# Reading binder changes against the DNA ligase D phosphoesterase domain

The target is a bacterial protein containing a DNA ligase D 3'-phosphoesterase domain. Its site combines strands, loops and a helical stretch near the C-terminus, and the design is a helical minibinder of 63 residues.

Target sequence: MAELSVNSKFSRKHYTVSLHESKGKSHYDLFLENGDVLNAWRISAPPETGCVTVEKICDHRKKYLEYEGEISEGRGKVTIHSQGHYRLFESLLTLEDGKSSGIYLFKKNLLIDPRKSTKKLEDYSDKF

Starting binder: QSLPEQIAELSARYQKVADELIRQGLPDAGESVKIISEVLAKKGNVKKMRKNLAFFEEIYMNQ

Predicted structure:
Amino acid sequence: MAELSVNSKFSRKHYTVSLHESKGKSHYDLFLENGDVLNAWRISAPPETGCVTVEKICDHRKKYLEYEGEISEGRGKVTIHSQGHYRLFESLLTLEDGKSSGIYLFKKNLLIDPRKSTKKLEDYSDKF
Amino acid sequence: QSLPEQIAELSARYQKVADELIRQGLPDAGESVKIISEVLAKKGNVKKMRKNLAFFEEIYMNQ
């Protein structure tokens, strides 16, 4: 039926890392497509920075997966830092495309890039 | 099979996953896999090595 056909077309899930800038302040959001919504987290810097803090925020509508533009009546803006497909297995987040591509440890309010934070990876190695 | 032998076998399989990721055009993920393998092998965490490897092989070596 059409549901099975549509589901097979969406077997690879999308992610976006968005940069939000307003009045000299900025933050990043990580969006992971999950069914009809985006699971969302605020992150302190782009994932490829090495070790960033992660805070769960409310789920977002899927339209924000590709949104770039002004926000807050022109007082701020959103740009896409990176986007692509993702896979999540326990604490391992794989970002398959874009400049944030790689496999990360995603656990306990941290997102750790093993390539740049080997010390942190060793400290949390039992979480992989 | 001894612990060192298990680690050597698992490390070789991780390397094959990393090579396949590079062939698929995912070199950053391939580099991550190599580092994850090295860290877990150094800690002797064979159980976690097997668990992660099963996932990586299912996803990337299932062709």

None of these binders has been made or tested, so every structure and outcome is computed. Each round changes the current lead, initially the starting binder, which stays in place unless a variant outranks it.

## Round 1: K43Q

What happens when glutamine replaces Lys43 in the binder's second helix?

Prediction: The change is tolerated, with essentially the same rank. Lysine only grazes target Glu122 and Ser125, while glutamine hydrogen-bonds to the Glu122 backbone and to Ser125. The new bonds bring no evident gain.

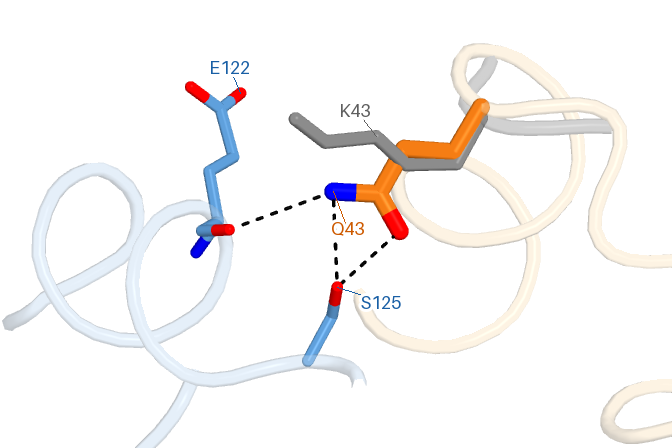
K43Q beside target Glu122 and Ser125, with the old side chain gray, the new one orange and target residues blue. In every panel, a dashed line is a polar contact in that particular model; the text goes by what most predictions agree on, which may be fewer bonds.

## Round 2: I36S

How does serine compare with Ile36, also in the second helix?

Prediction: The variant is a poorer predicted binder. Isoleucine rests against target Pro114, whereas the serine variant cannot be placed reliably. A small polar group probably leaves that nonpolar surface poorly covered.

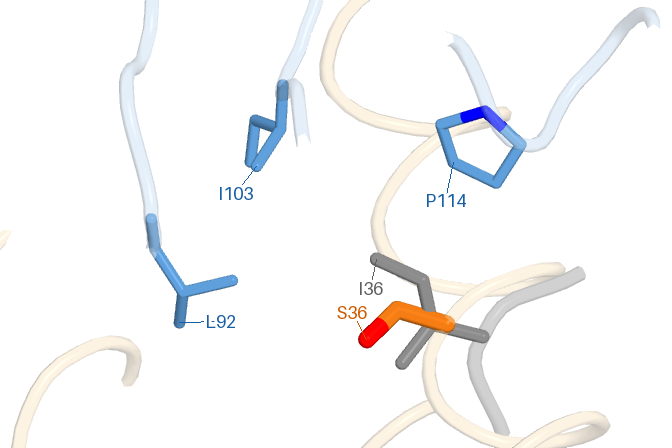
I36S with target Leu92, Ile103 and Pro114.

## Round 3: K51T

What does threonine do in place of Lys51 in the binder's third helix?

Prediction: The ranking is about level. Lysine touches target Phe89 and forms a salt bridge with Glu90; threonine keeps only the Phe89 contact. This charge pair appears dispensable.

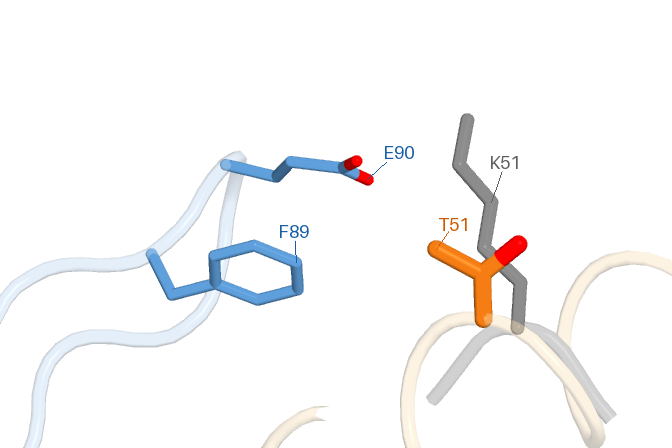
K51T near target Phe89 and Glu90.

## Round 4: S32E

How does the second helix respond to glutamate at position 32?

Prediction: The change is computed to be highly unfavorable. Binder Ser32 sits against target Ile103 and hydrogen-bonds to its backbone. With glutamate, the binding arrangement becomes uncertain, perhaps because a longer, charged side chain cannot fit so close to the strand.

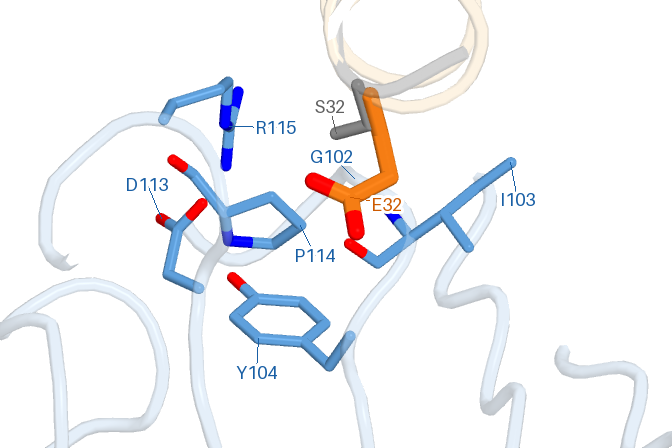
S32E, overlaid on the earlier design's pose, with target Ile103, Asp113, Pro114 and Arg115.

## Round 5: D28P/I35E/V39I

What follows from these three changes along the second helix?

Prediction: The variant ranks higher and becomes the current lead. At binder position 28, proline still touches target Ser101 but gives up aspartate's hydrogen bond to it and salt bridge with Arg115. Glu35 lies against target Pro114 and Arg115, as isoleucine did. The larger Ile39 meets target Pro114 and Ser125, where valine met Leu121 and Glu122.

Elsewhere, binder Ile36 reaches target Phe128, and binder Lys42 loses its salt bridge with Glu122. No single change can be credited.

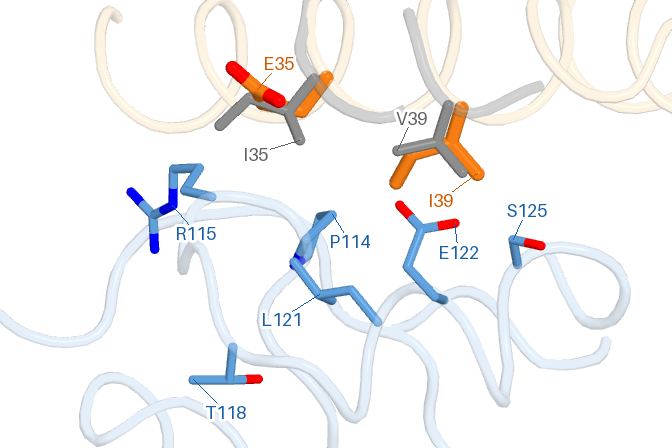
V39I and I35E with target Pro114, Arg115, Leu121, Glu122 and Ser125.

## Round 6: F55L

What is the effect of leucine in place of Phe55 in the third helix?

Prediction: Computed binding is much weaker. Phenylalanine lies against target Phe89, while leucine merely brushes Leu92. Binder Ile36 and Leu40 also lose contact with target Ile103 and Phe128, respectively. The broad ring may help seat both helices.

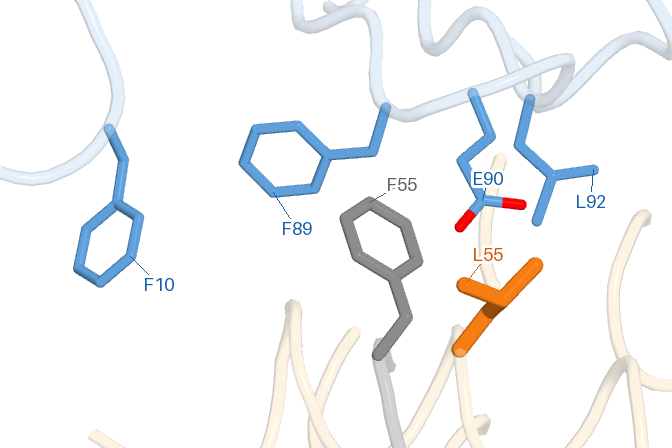
F55L among target Phe10, Phe89, Glu90 and Leu92.

## Round 7: N52F

How does phenylalanine fare at position 52 of the third helix?

Prediction: This is a better predicted binder, and it takes over as the current lead. Asparagine touches target Leu92 and hydrogen-bonds to the Phe128 backbone. Phenylalanine nestles against both residues, and their nonpolar side chains plausibly favor a ring over an amide.

Binder Lys48 now bonds to that backbone, and Lys42 regains its salt bridge with target Glu122, although some second-helix contacts lapse.

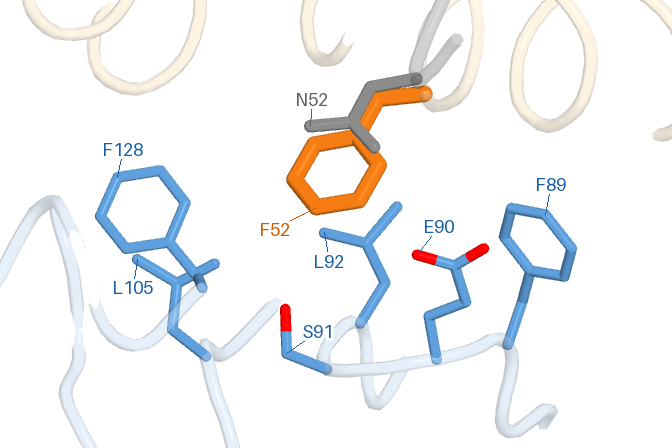
N52F with target Phe89, Leu92, Leu105 and Phe128.

## Round 8: Q24R/I39V/F52N

What happens with arginine in the first helix and the starting residues at positions 39 and 52?

Prediction: The variant ranks far lower, and its placement is unreliable. In the current lead, Gln24 has no consistent target contact, Ile39 touches target Leu121 and Glu122, and Phe52 touches target Leu92 and Phe128. Losing the ring is a likely contributor given round 7, but the effects cannot be separated.

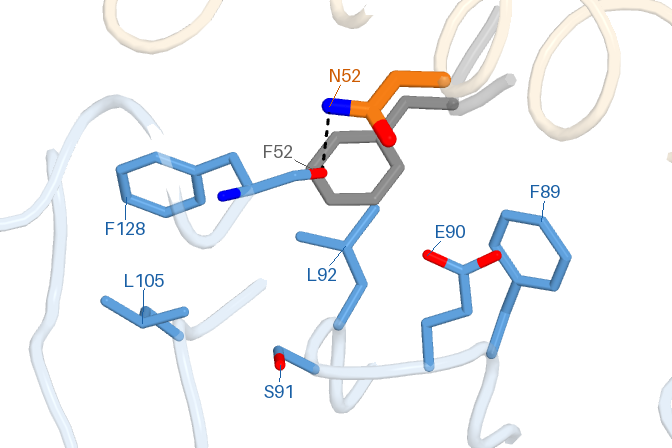
F52N with target Phe89, Leu92, Leu105 and Phe128.

## Round 9: Y60V

How does valine compare with Tyr60, near the end of the third helix?

Prediction: The change is predicted to be very damaging. Tyrosine leans on target Ile103, while valine, probably too short, makes no lasting contact. Nearby, binder Phe55 loses target Thr94, and Ile59 shifts from target Arg87 to Thr94.

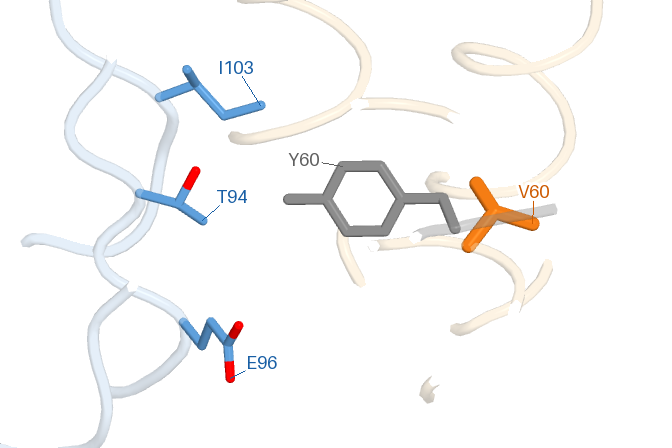
Y60V near target Thr94, Glu96 and Ile103.

## Round 10: E35R

What does reversing the charge at position 35 of the second helix do?

Prediction: Computed binding is essentially unchanged. Glutamate and arginine both touch target Pro114, presumably through their methylene groups. The sign of the charge seems to matter little here.

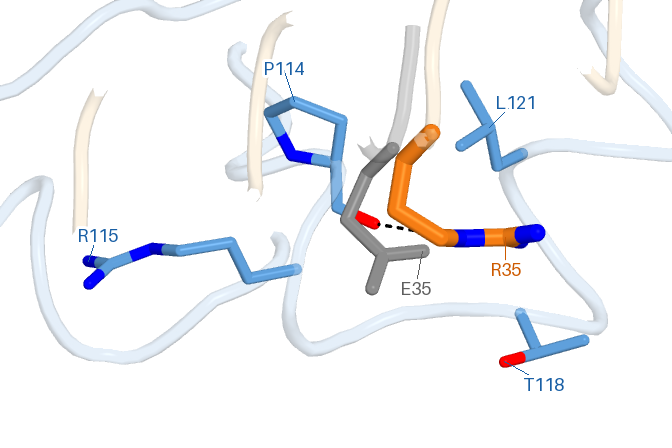
E35R beside target Pro114, Arg115, Thr118 and Leu121.

## Round 11: S32R

How does arginine fare in place of binder Ser32?

Prediction: It ranks much lower. Serine is hydrogen-bonded to the backbone of target Ile103, and the arginine variant yields no dependable model of the complex. Both charges have now fared badly, which points toward crowding.

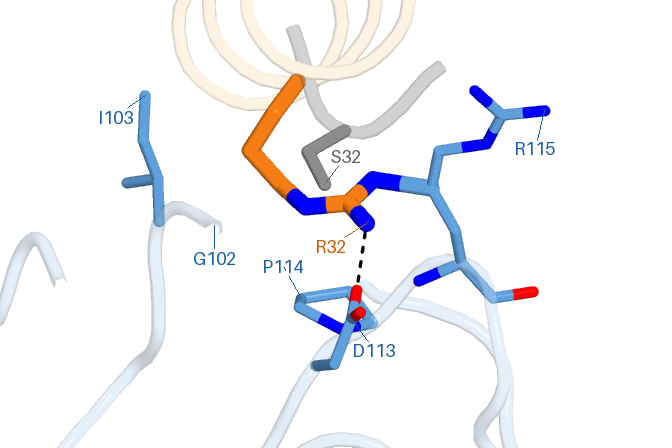
S32R with target Ile103, Asp113, Pro114 and Arg115.

## Round 12: E35I

What happens when binder position 35 returns to isoleucine?

Prediction: The change is computed to be strongly favorable, giving a new current lead. Glutamate touches only target Pro114, while isoleucine covers both Pro114 and Arg115. A branched hydrocarbon probably suits the proline ring and arginine's stem better than either charged residue, suggesting that round 5 gained despite I35E.

Binder Pro28 also reaches target Arg115. Binder Ser32 moves to target Pro114 and drops its hydrogen bond to Ile103, so that bond appears nonessential.

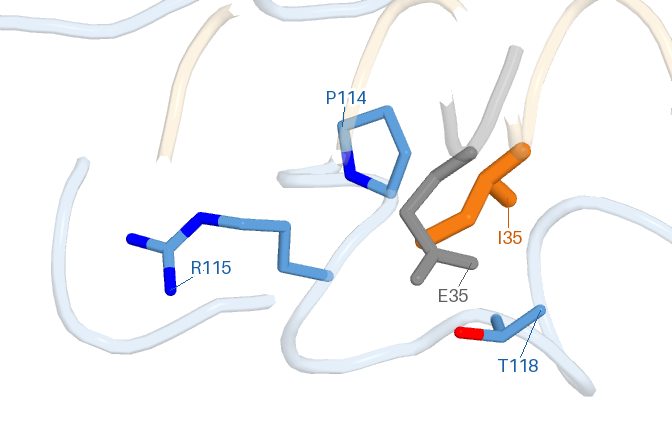
E35I beside target Pro114, Arg115 and Thr118.

## Round 13: P28D/I39V/K51E

What comes of adding two acidic residues and shortening position 39?

Prediction: Modelled binding is weaker. Binder Asp28 adds a salt bridge to proline's contact with target Arg115, and Val39 keeps isoleucine's partners, target Leu121 and Glu122. Binder Glu51 puts a negative charge beside target Glu90, where lysine formed a salt bridge. Repulsion could explain why this differs from the tolerated threonine, though K51E is not isolated.

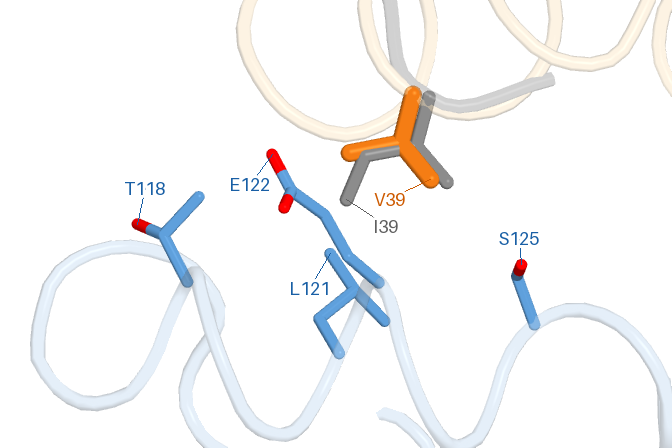
I39V with target Thr118, Leu121, Glu122 and Ser125.

## Round 14: E31K/I39V/F52M

How do lysine and valine in the second helix combine with methionine in the third?

Prediction: The result is a much poorer predicted binder. Lys31 still touches target Arg115, though with a like charge, and Val39 retains target Leu121 and Glu122. Met52 only skims target Leu92 and Leu105, which phenylalanine covers. Looser packing is a plausible cause, but any of the changes may contribute.

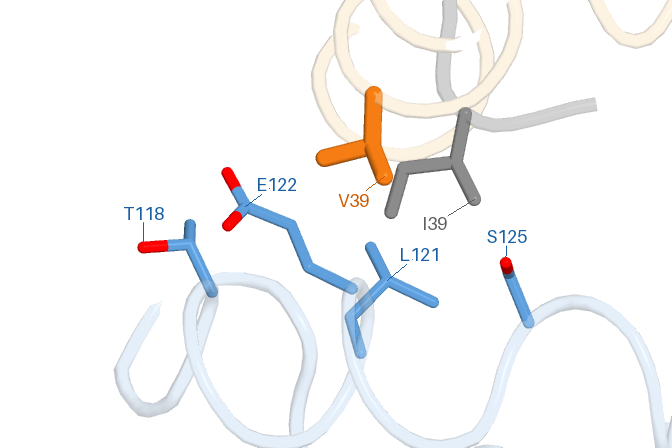
I39V against target Thr118, Leu121, Glu122 and Ser125.

## Round 15: F55V

What does valine do at position 55 of the third helix?

Prediction: The variant falls far below the current lead. Binder Phe55 now spans target Phe10, Arg87, Phe89, Leu92 and Thr94, while valine reaches only Phe89 and Leu92. As with leucine, a smaller nonpolar group seems unable to cover this patch.

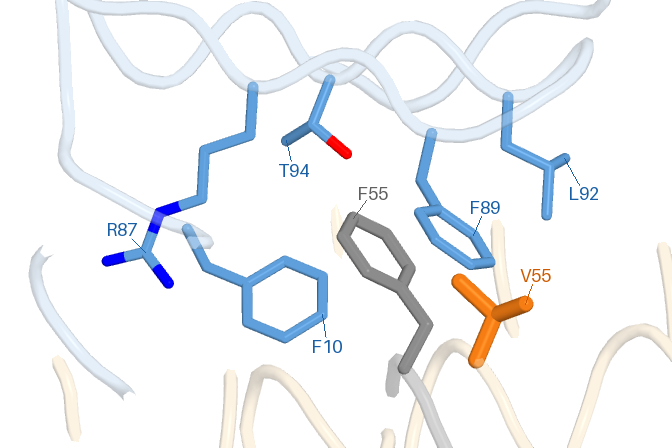
F55V among target Phe10, Arg87, Phe89, Leu92 and Thr94.

## Round 16: S32L

How does leucine, which is uncharged, compare with binder Ser32?

Prediction: Expected binding is far weaker. Serine tucks against target Pro114, whereas the leucine variant's position on the target is unresolved. Since acidic, basic and nonpolar replacements all rank poorly, size is the likeliest shared problem.

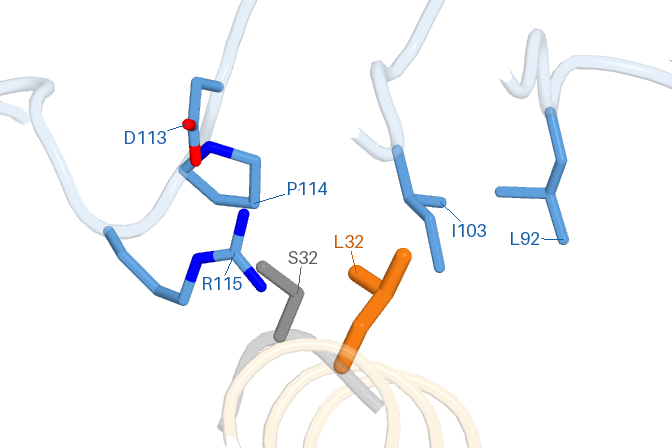
S32L with target Leu92, Ile103, Pro114 and Arg115.

## Round 17: E31Q/S32A/F56A

What follows from glutamine and alanine in the second helix, plus alanine in the third?

Prediction: The combination is computed to be very unfavorable, and no trustworthy arrangement emerges. In the current lead, Glu31 touches target Arg115, Ser32 touches Pro114, and Phe56 covers Leu92 and Ile103. Removing the ring could leave a gap, but its share of the loss is unknown, as is the effect of Ala32 alone.

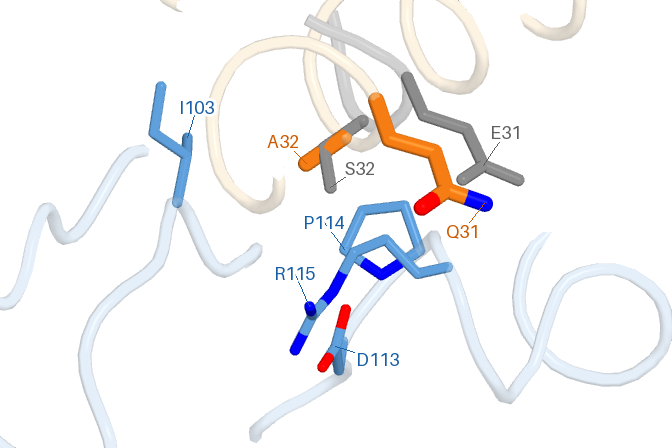
S32A and E31Q near target Ile103, Asp113, Pro114 and Arg115.

## The final design

The best design comes from round 12 and carries D28P/V39I/N52F relative to the start. It ranks far higher than the starting binder, and its interface is predicted with confidence.

Final binder: QSLPEQIAELSARYQKVADELIRQGLPPAGESVKIISEILAKKGNVKKMRKFLAFFEEIYMNQ

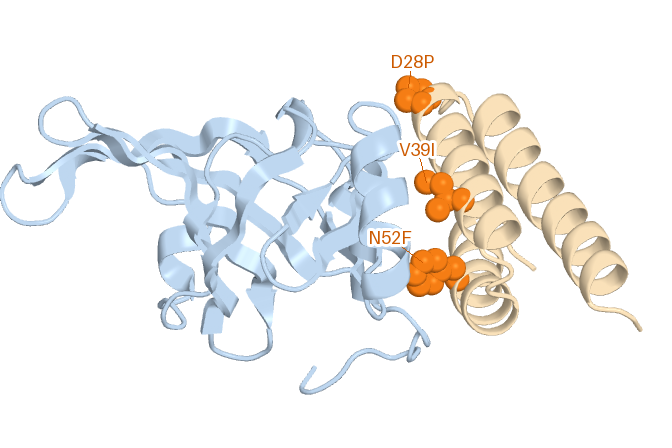
The final complex, with the target pale blue, the binder pale orange and side chains that differ from the start as orange spheres.

## What this target asks of a binder

Over the target's strands, the predictions favor aromatic side chains from the third helix: Phe52 on Leu92 and Leu105, Phe55 across the patch around Phe89, and Tyr60 on Ile103. Binder Phe56 joins this cluster, though it is never changed alone.

Around target Pro114, they favor isoleucine at binder positions 35 and 36 and a small residue, serine, at 32. Binder Pro28 and Ile39 belong to the best design, but their individual contributions remain unresolved.

Polar contacts at binder positions 43 and 51 appear more negotiable. The predictions argue against bulk at 32, charge at 35, serine at 36, smaller replacements for the aromatic rings and, more tentatively, an acidic residue facing target Glu90.